# Binder variants against a PTS system IIA component

Our target was the PTS system IIA component, Fru family, from Petrotogaceae.

Target sequence: MSLFDEKLIFLDYESKNKKDILKNLSKELENMGYVDSYKNFSKAVLEREKHSTTGIGFNIAIPHGKSSSVHEPFVVLAKPKKSLEWESLDDEPVDMIFLIGVPEKSADEHLKILQKLSVNLMDEKFRENLKNAESKEEILNLVKNIE

Starting minibinder sequence: SPNMNEAQRRARWLRIMQLMIELMQGRNPAQVLQAIIDEVREGEDGIEDPAVRRDWRRRGERILEAARYLYRLLRRAQ

A model of the two together, with the target as the first chain:
């Protein structure tokens, strides 16, 4: 099963800041039926952010939430139009976001998704190719083999 | 005592960030966490300029806090 779906890729996405993009992406997810309540899901994601930043460096953030509003795991890939402050570990802004949602009763499924992503994110060429991609099709071709 | 130049500091930060991603993979998390700790400490010890050393320490403390949190999460998943 592919972690990525064209409907969950957002390019040149207008946003004001971290809270704004997480709220607006959650609204997109609600409108598409991936979450029951955008408010409940975005709250779960923001509560997770309070423990430690998900800005892992290299201009990448991996915000995530476990919520009863999520019925099946999903991954959103978003490239904001302008880089966003994320309090990243390397003190750099974020220009690529992997927003992960998992059901409340899933054990460590979000950790498994993070592990799969991290194998690919260690590769500098993969990171560069994703950052340089200008279409959803290019991104899908790069990520289609991530389990 | 040795003093790292800017390029050497940048290379060490790059290694630290790569080790953080490696820690996320969950393979040998105790060894990876220790490698992160060692890189942060050795970096600090290799800096003579007080302002540069203070900035390194600030970044290193944030890295270690995040790494230990991730390590505890990985341990619970055993």
């Amino acid at each position: 099963m592919s972690l990525f779906d064209e409907k969950l890729i957002f390019l040149d996405y207008e946003s004001k800041n971290k809270k704004d993009i997480l709220k607006n992406l959650s609204k997109e997810l609600e409108n598409m039926g991936y979450v029951d309540s955008y408010k409940n899901f975005s709250k779960a994601v923001l509560e997770r952010e309070k423990h430690s930043t998900t800005g892992i460096g290299f201009n990448i953030a991996i915000p995530h939430g476990k919520s009863s509003s999520v019925h099946e795991p999903f991954v959103v890939l978003a490239k904001p139009k302008k880089s966003l402050e994320w309090e990243s570990l390397d003190d750099e802004p974020v220009d690529m976001i992997f927003l992960i949602g998992v059901p409340e009763k899933s054990a460590d499924e979000h950790l498994k998704i993070l592990q799969k992503l991290s194998v690919n994110l260690m590769d500098e060429k993969f990171r560069e190719n994703l950052k340089n991609a200008e279409s959803k099709e290019e991104i899908l071709n790069l990520v289609k083999n991530i389990e | 005592s040795p003093n790292m130049n800017e390029a050497q500091r940048r290379a060490r930060w790059l290694r630290i960030m790569q080790l953080m991603i490696e820690l996320m993979q969950g393979r040998n998390p105790a060894q990876v966490l220790q490698a992160i700790i060692d890189e942060v400490r050795e970096g600090e010890d290799g800096i003579e300029d007080p302002a540069v050393r203070r900035d390194w320490r600030r970044r290193g403390e944030r890295i270690l806090e995040a790494a230990r949190y991730l390590y505890r999460l990985l341990r619970r998943a055993q």

Every structure and binding outcome here was predicted by computation, and none was measured.

## 1. Q18Y

We began on the binder's first helix, where Q18Y was computed to be positive for binding against the starting design. Glutamine had only grazed the target's F58 and M122. Tyrosine packed against both and hydrogen-bonded to the target's R127, although binder Q25 lost contact with M122. A ring with a polar tip probably suited this greasy patch edged by an arginine. The mutation was kept.

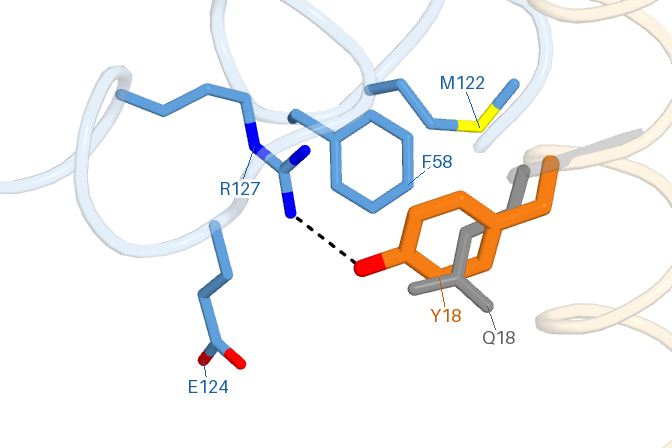
Q18Y beside target F58, M122, E124 and R127, with the old side chain in gray, the new one in orange and target residues in blue. Only one of the repeated predictions is pictured each time, with dashes for its possible hydrogen bonds; some don't hold up in repeat predictions, and the text doesn't count them.

## 2. I21L

Following I21L, a turn further along that helix, the complex was predicted to be more stable. Both side chains lay against the target's F58 and M122, but leucine reached L121 where isoleucine had met S118. Binder M24 also gained contact with target L114. Moving the branch away from the backbone may have let the same hydrophobic bulk fit better. I21L was carried forward with Q18Y.

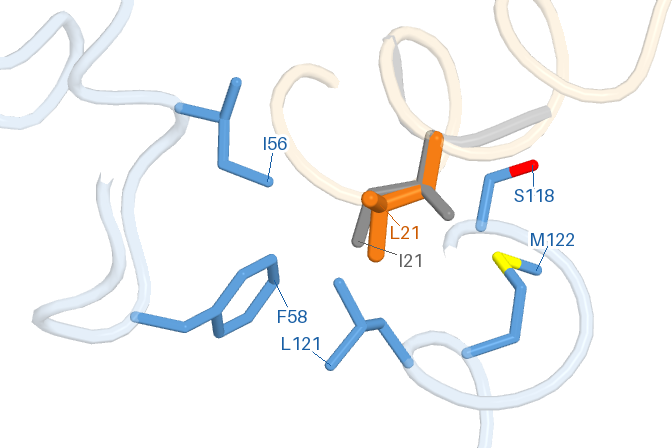
I21L among target I56, F58, S118, L121 and M122.

## 3. L73Q

Predicted affinity after L73Q, on the binder's third helix, was improved. Leucine had made only glancing contact with the target's H110 and L111, whereas glutamine settled against L111. Why would a polar residue help? Perhaps its methylene groups supplied the packing while its amide tolerated nearby water. This variant became the best design so far.

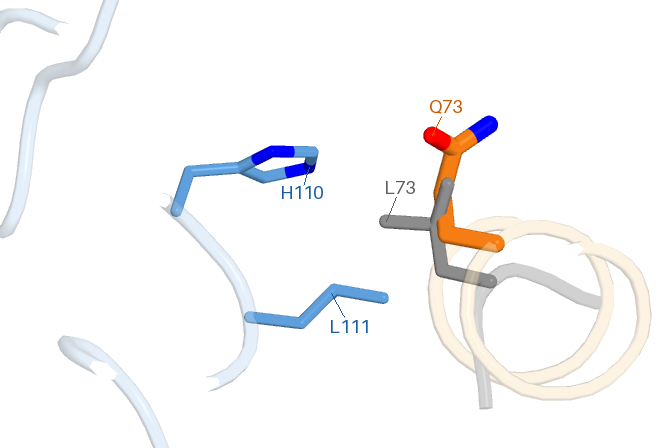
L73Q next to target H110 and L111.

## 4. L21E

Against the best design so far, L21E was computed to be strongly negative for binding. Leucine had nestled among the target's F58, L121 and M122, but with glutamate the binder could not be placed reliably, so we had no new contacts to read. The likely cost was burying a charge among nonpolar side chains. Leucine stayed.

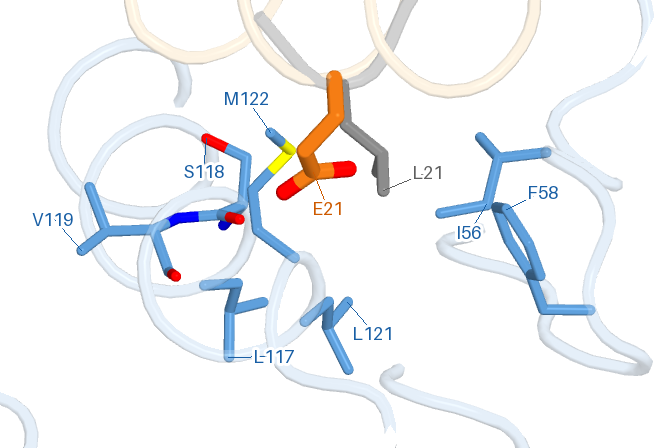
L21E laid onto the earlier design's pose, near target F58, S118, L121 and M122.

## 5. Y18F

Following Y18F, the modelled complex was far less stable. Phenylalanine still lay against the target's F58 and M122, but without the hydroxyl it made no hydrogen bond to R127.

The changes spread, too. Binder M17 left target D90, binder Q25 lost its backbone hydrogen bond to target S118, and binder D55 approached the like-charged target D91. A new hydrogen bond from binder Q73 to target H110 evidently did not compensate. The hydroxyl may have helped seat the whole first helix, and tyrosine was retained.

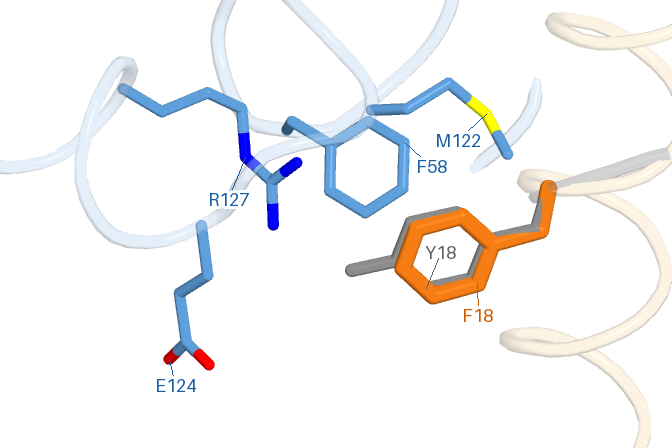
Y18F beside target F58, M122, E124 and R127.

## 6. Y18Q

Expected affinity after Y18Q, which restored the starting residue, was reduced. Glutamine again just brushed the target's F58 and M122, and the hydrogen bond to R127 was gone. So tyrosine's advantage held with L21 and Q73 in the binder, and a polar tip without a ring seemed insufficient. The variant was set aside.

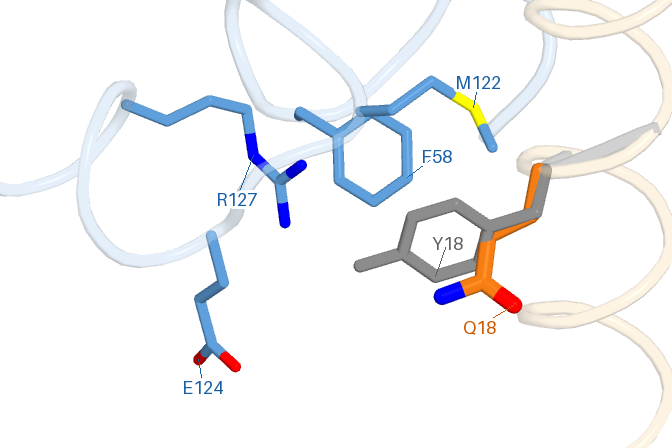
Y18Q with target F58, M122, E124 and R127 around it.

## 7. Y18R

Y18R was computed to be negative for binding relative to the best design so far. Arginine only skimmed the target's F58 and M122, where tyrosine had packed, and it did not bond to R127. A flexible chain was probably a poor substitute for a flat ring, and its positive charge may have been unwelcome near a target arginine. It was not kept.

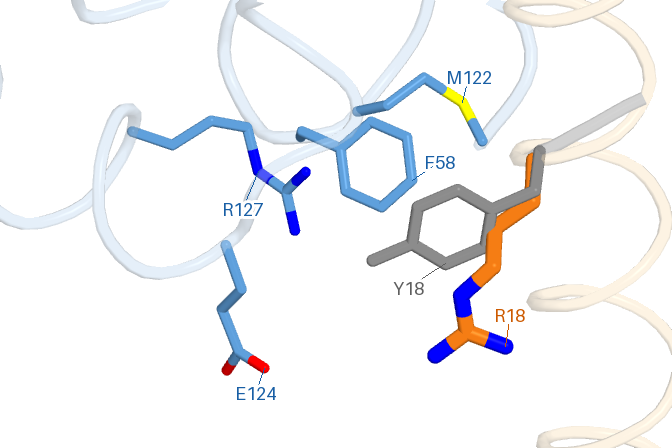
Y18R near target F58, M122, E124 and R127.

## 8. R59Y

Following R59Y, over on the third helix, the complex was predicted to be much less stable. Arginine had formed a salt bridge with the target's D91, and the tyrosine variant gave no dependable binding arrangement. A neutral ring cannot balance a carboxylate's charge, which made the missing salt bridge a plausible cause. Arginine remained.

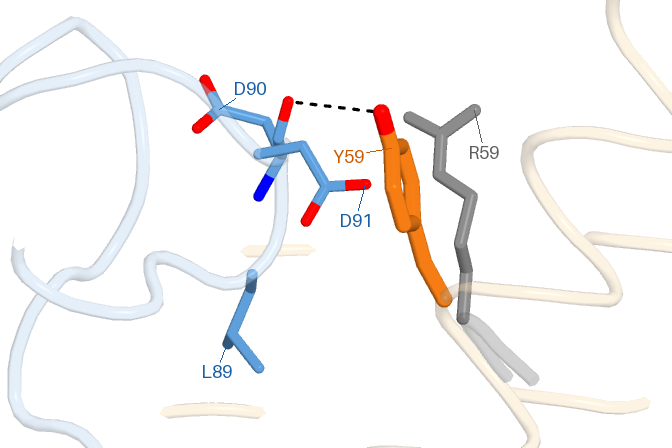
R59Y by the target loop residues L89, D90 and D91.

## 9. Y18L

Modelled affinity after Y18L, back on the first helix, was reduced. Leucine held on to the target's F58 but gave up both the packing with M122 and the hydrogen bond to R127. Hydrophobicity alone apparently did only part of tyrosine's job, so tyrosine stayed. The contacts at this position did not explain why phenylalanine, its closest relative, had fared worse than leucine, glutamine or arginine.

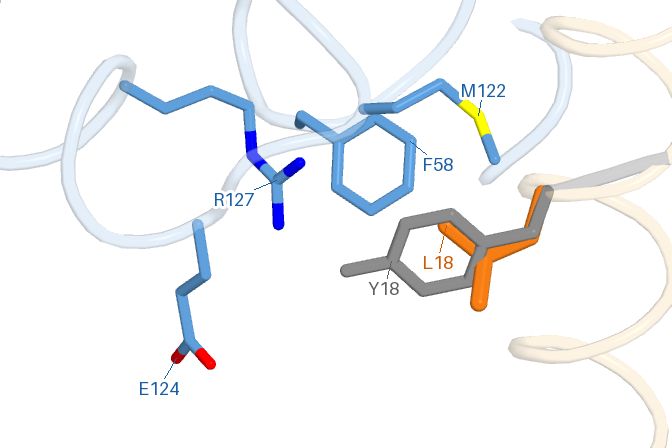
Y18L alongside target F58, M122, E124 and R127.

## 10. Y69E

Compared with the best design so far, Y69E on the third helix was computed to be roughly flat for binding. Tyrosine had rested against the target's R48 and H51, while glutamate scarcely reached H51 and formed no salt bridge with R48. Elsewhere, binder R62 gained packing with target L89, and binder Q73 hydrogen-bonded to target H110. Those gains may have offset the loss, or the ring may have contributed little. The mutation was not adopted.

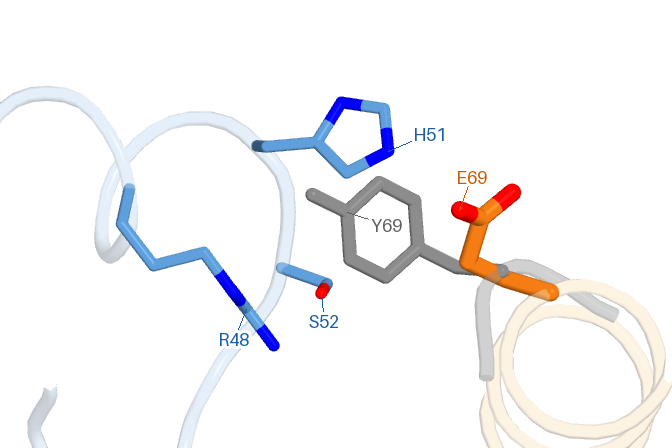
Y69E near target R48, H51 and S52.

## 11. R62V

Following R62V, also on the third helix, the predicted complex was far less stable. Arginine had hydrogen-bonded to the backbone of the target's E87 and S88 and formed a salt bridge with D91. Valine, short and nonpolar, managed only a light touch on L89.

Binder M24 also lost target I56, binder A66 lost target L89, and binder Q25 lost its backbone hydrogen bond to target S118. That suggested the arginine's grip on the loop steadied the wider interface. It stayed in place.

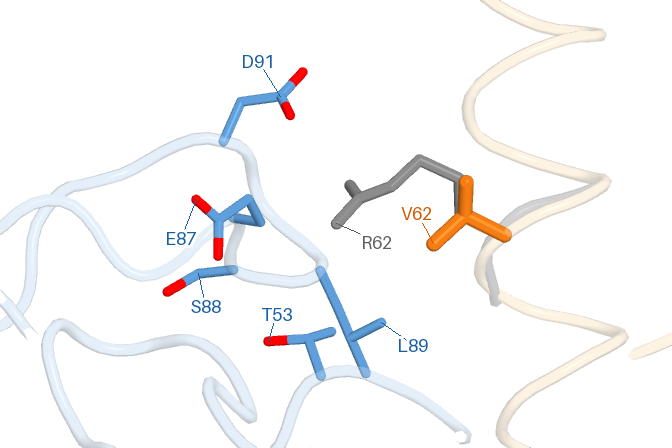
R62V facing target T53, E87, S88, L89 and D91.

## 12. R59N

Predicted affinity after R59N was sharply reduced. The arginine that had paired with the target's D91 was gone, and no trustworthy placement of the binder emerged. Small, polar asparagine thus behaved like bulky tyrosine. Both lack arginine's charge and flexible reach, which were probably what this position needed. The variant was dropped.

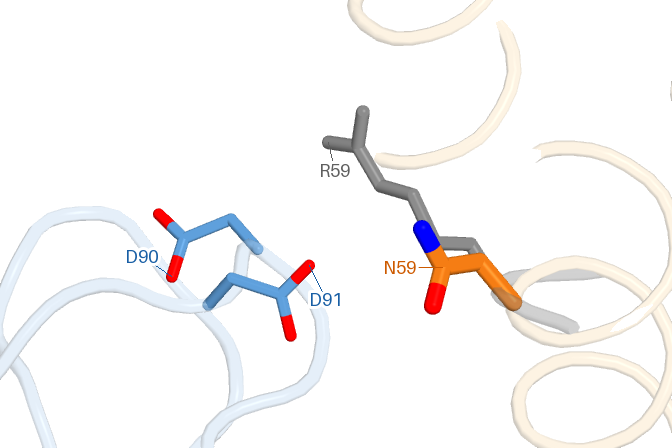
R59N laid onto the earlier design's pose, beside target D90 and D91.

## 13. Q25E

Q25E, on the first helix, was computed to be strongly negative for binding against the best design so far. Yet glutamate preserved the backbone hydrogen bond to the target's S118 and the packing with V119, merely trading packing on S118 for M122. The contacts did not explain so large a drop. One possibility was the cost of stripping water from a charge beside nonpolar residues. Glutamine was retained.

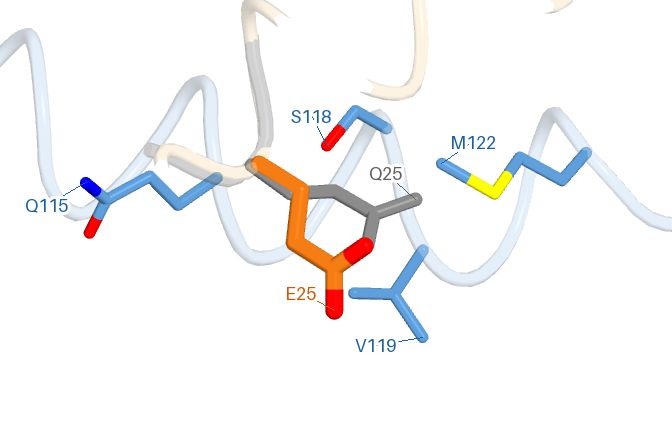
Q25E among target Q115, S118, V119 and M122.

## 14. L21V

Following L21V, the complex was expected to be much less stable. Valine met the target's S118 and M122 but lost leucine's contacts with F58 and L121. Binder Q25 also lost its backbone hydrogen bond to target S118, and binder D55 drew near target D91. Valine branches next to the backbone, like the starting isoleucine, and is smaller still, so it probably underfilled the site. Leucine remained.

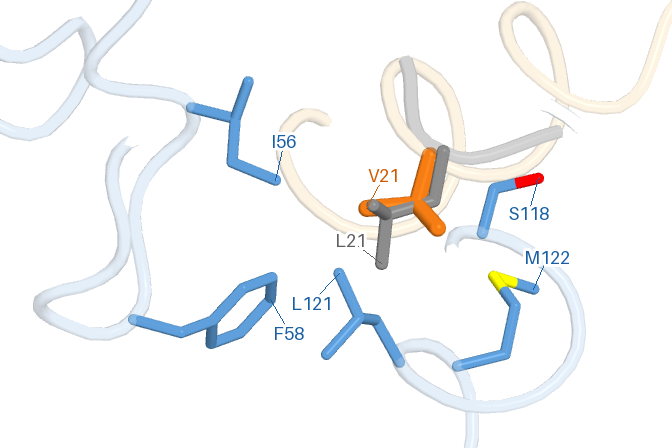
L21V with target I56, F58, S118, L121 and M122.

## 15. M20F

Computed affinity after M20F, on the first helix, was improved. Methionine had hardly engaged the target's L89, while phenylalanine packed against both I56 and L89. Binder W13 gained a hydrogen bond to the backbone of L89, and binder M17 picked up target G57.

There were apparent costs: binder M17 and A66 lost contact with target L89, and binder D55 came close to the like-charged target D91. A ring bridging hydrophobic residues on separate target loops seemed to outweigh them. This became the best design so far.

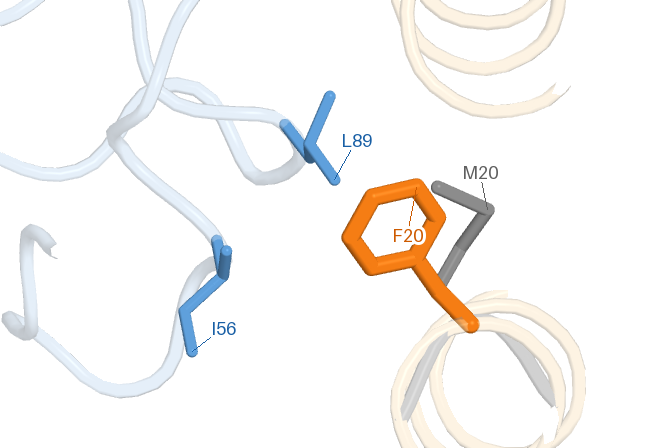
M20F beside target I56 and L89.

## 16. R27A

Against that design, R27A in a binder loop was computed to be essentially flat for binding. Neither arginine nor alanine made lasting contact with the target. Unlike the binder's R59 and R62, this arginine had no partner to lose, which probably explained the tolerance. The mutation was not carried forward.

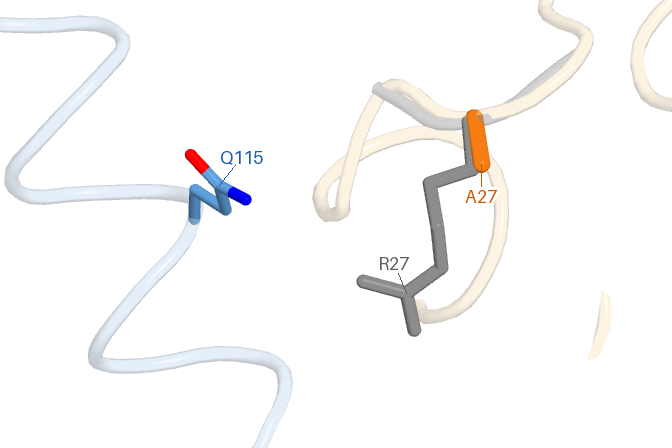
R27A shown with target Q115.

## 17. E22Y

Following E22Y, on the first helix, the modelled complex was about equally stable. Glutamate and tyrosine each made only marginal contact with the target's M122. An aromatic ring apparently offered little where it found no surface to settle on, and glutamate stayed.

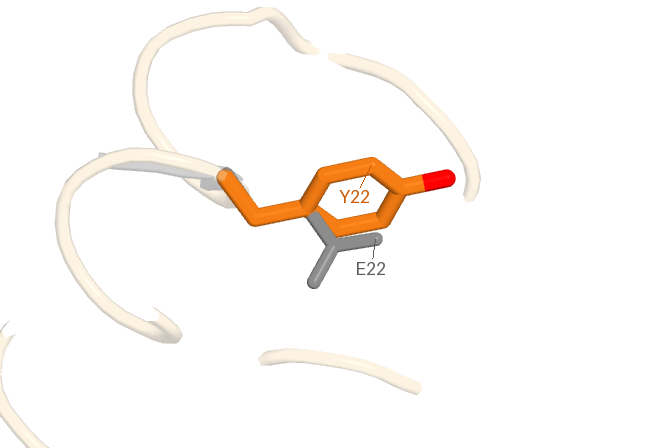
E22Y, with no target residue close enough to be drawn.

## What this target wanted from a binder

The best design overall carried Q18Y, M20F, I21L and L73Q. It was predicted to bind far better than the start, with a confidently modelled interface.

Final sequence: SPNMNEAQRRARWLRIMYLFLELMQGRNPAQVLQAIIDEVREGEDGIEDPAVRRDWRRRGERILEAARYLYRQLRRAQ

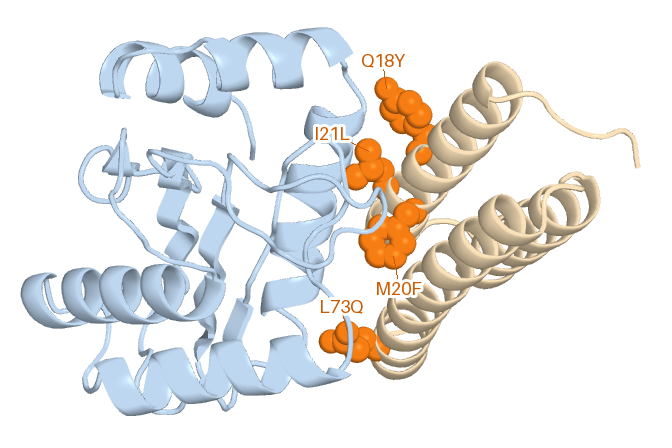
The whole final complex, with the target in pale blue, the binder in pale orange and the side chains that differ from the start as orange spheres.

So what did the predictions favor? On the binder's first helix, they favored well-fitted hydrophobic side chains: F20 against target I56 and L89, and L21 among target F58, L121 and M122. Binder Y18 combined ring packing with a hydrogen bond to target R127, and neutral Q25 sat against target S118 and V119.

On the third helix, they favored long, positive side chains, with binder R59 and R62 paired to target D91 and R62 also holding the loop's backbone. Glutamine was preferred to leucine at binder position 73, while positions 22, 27 and 69 tolerated the one substitution tried at each.

The predictions argued against putting glutamate at binder position 21 or 25, shrinking L21, replacing Y18 even with phenylalanine, or trading R59 or R62 for a neutral residue.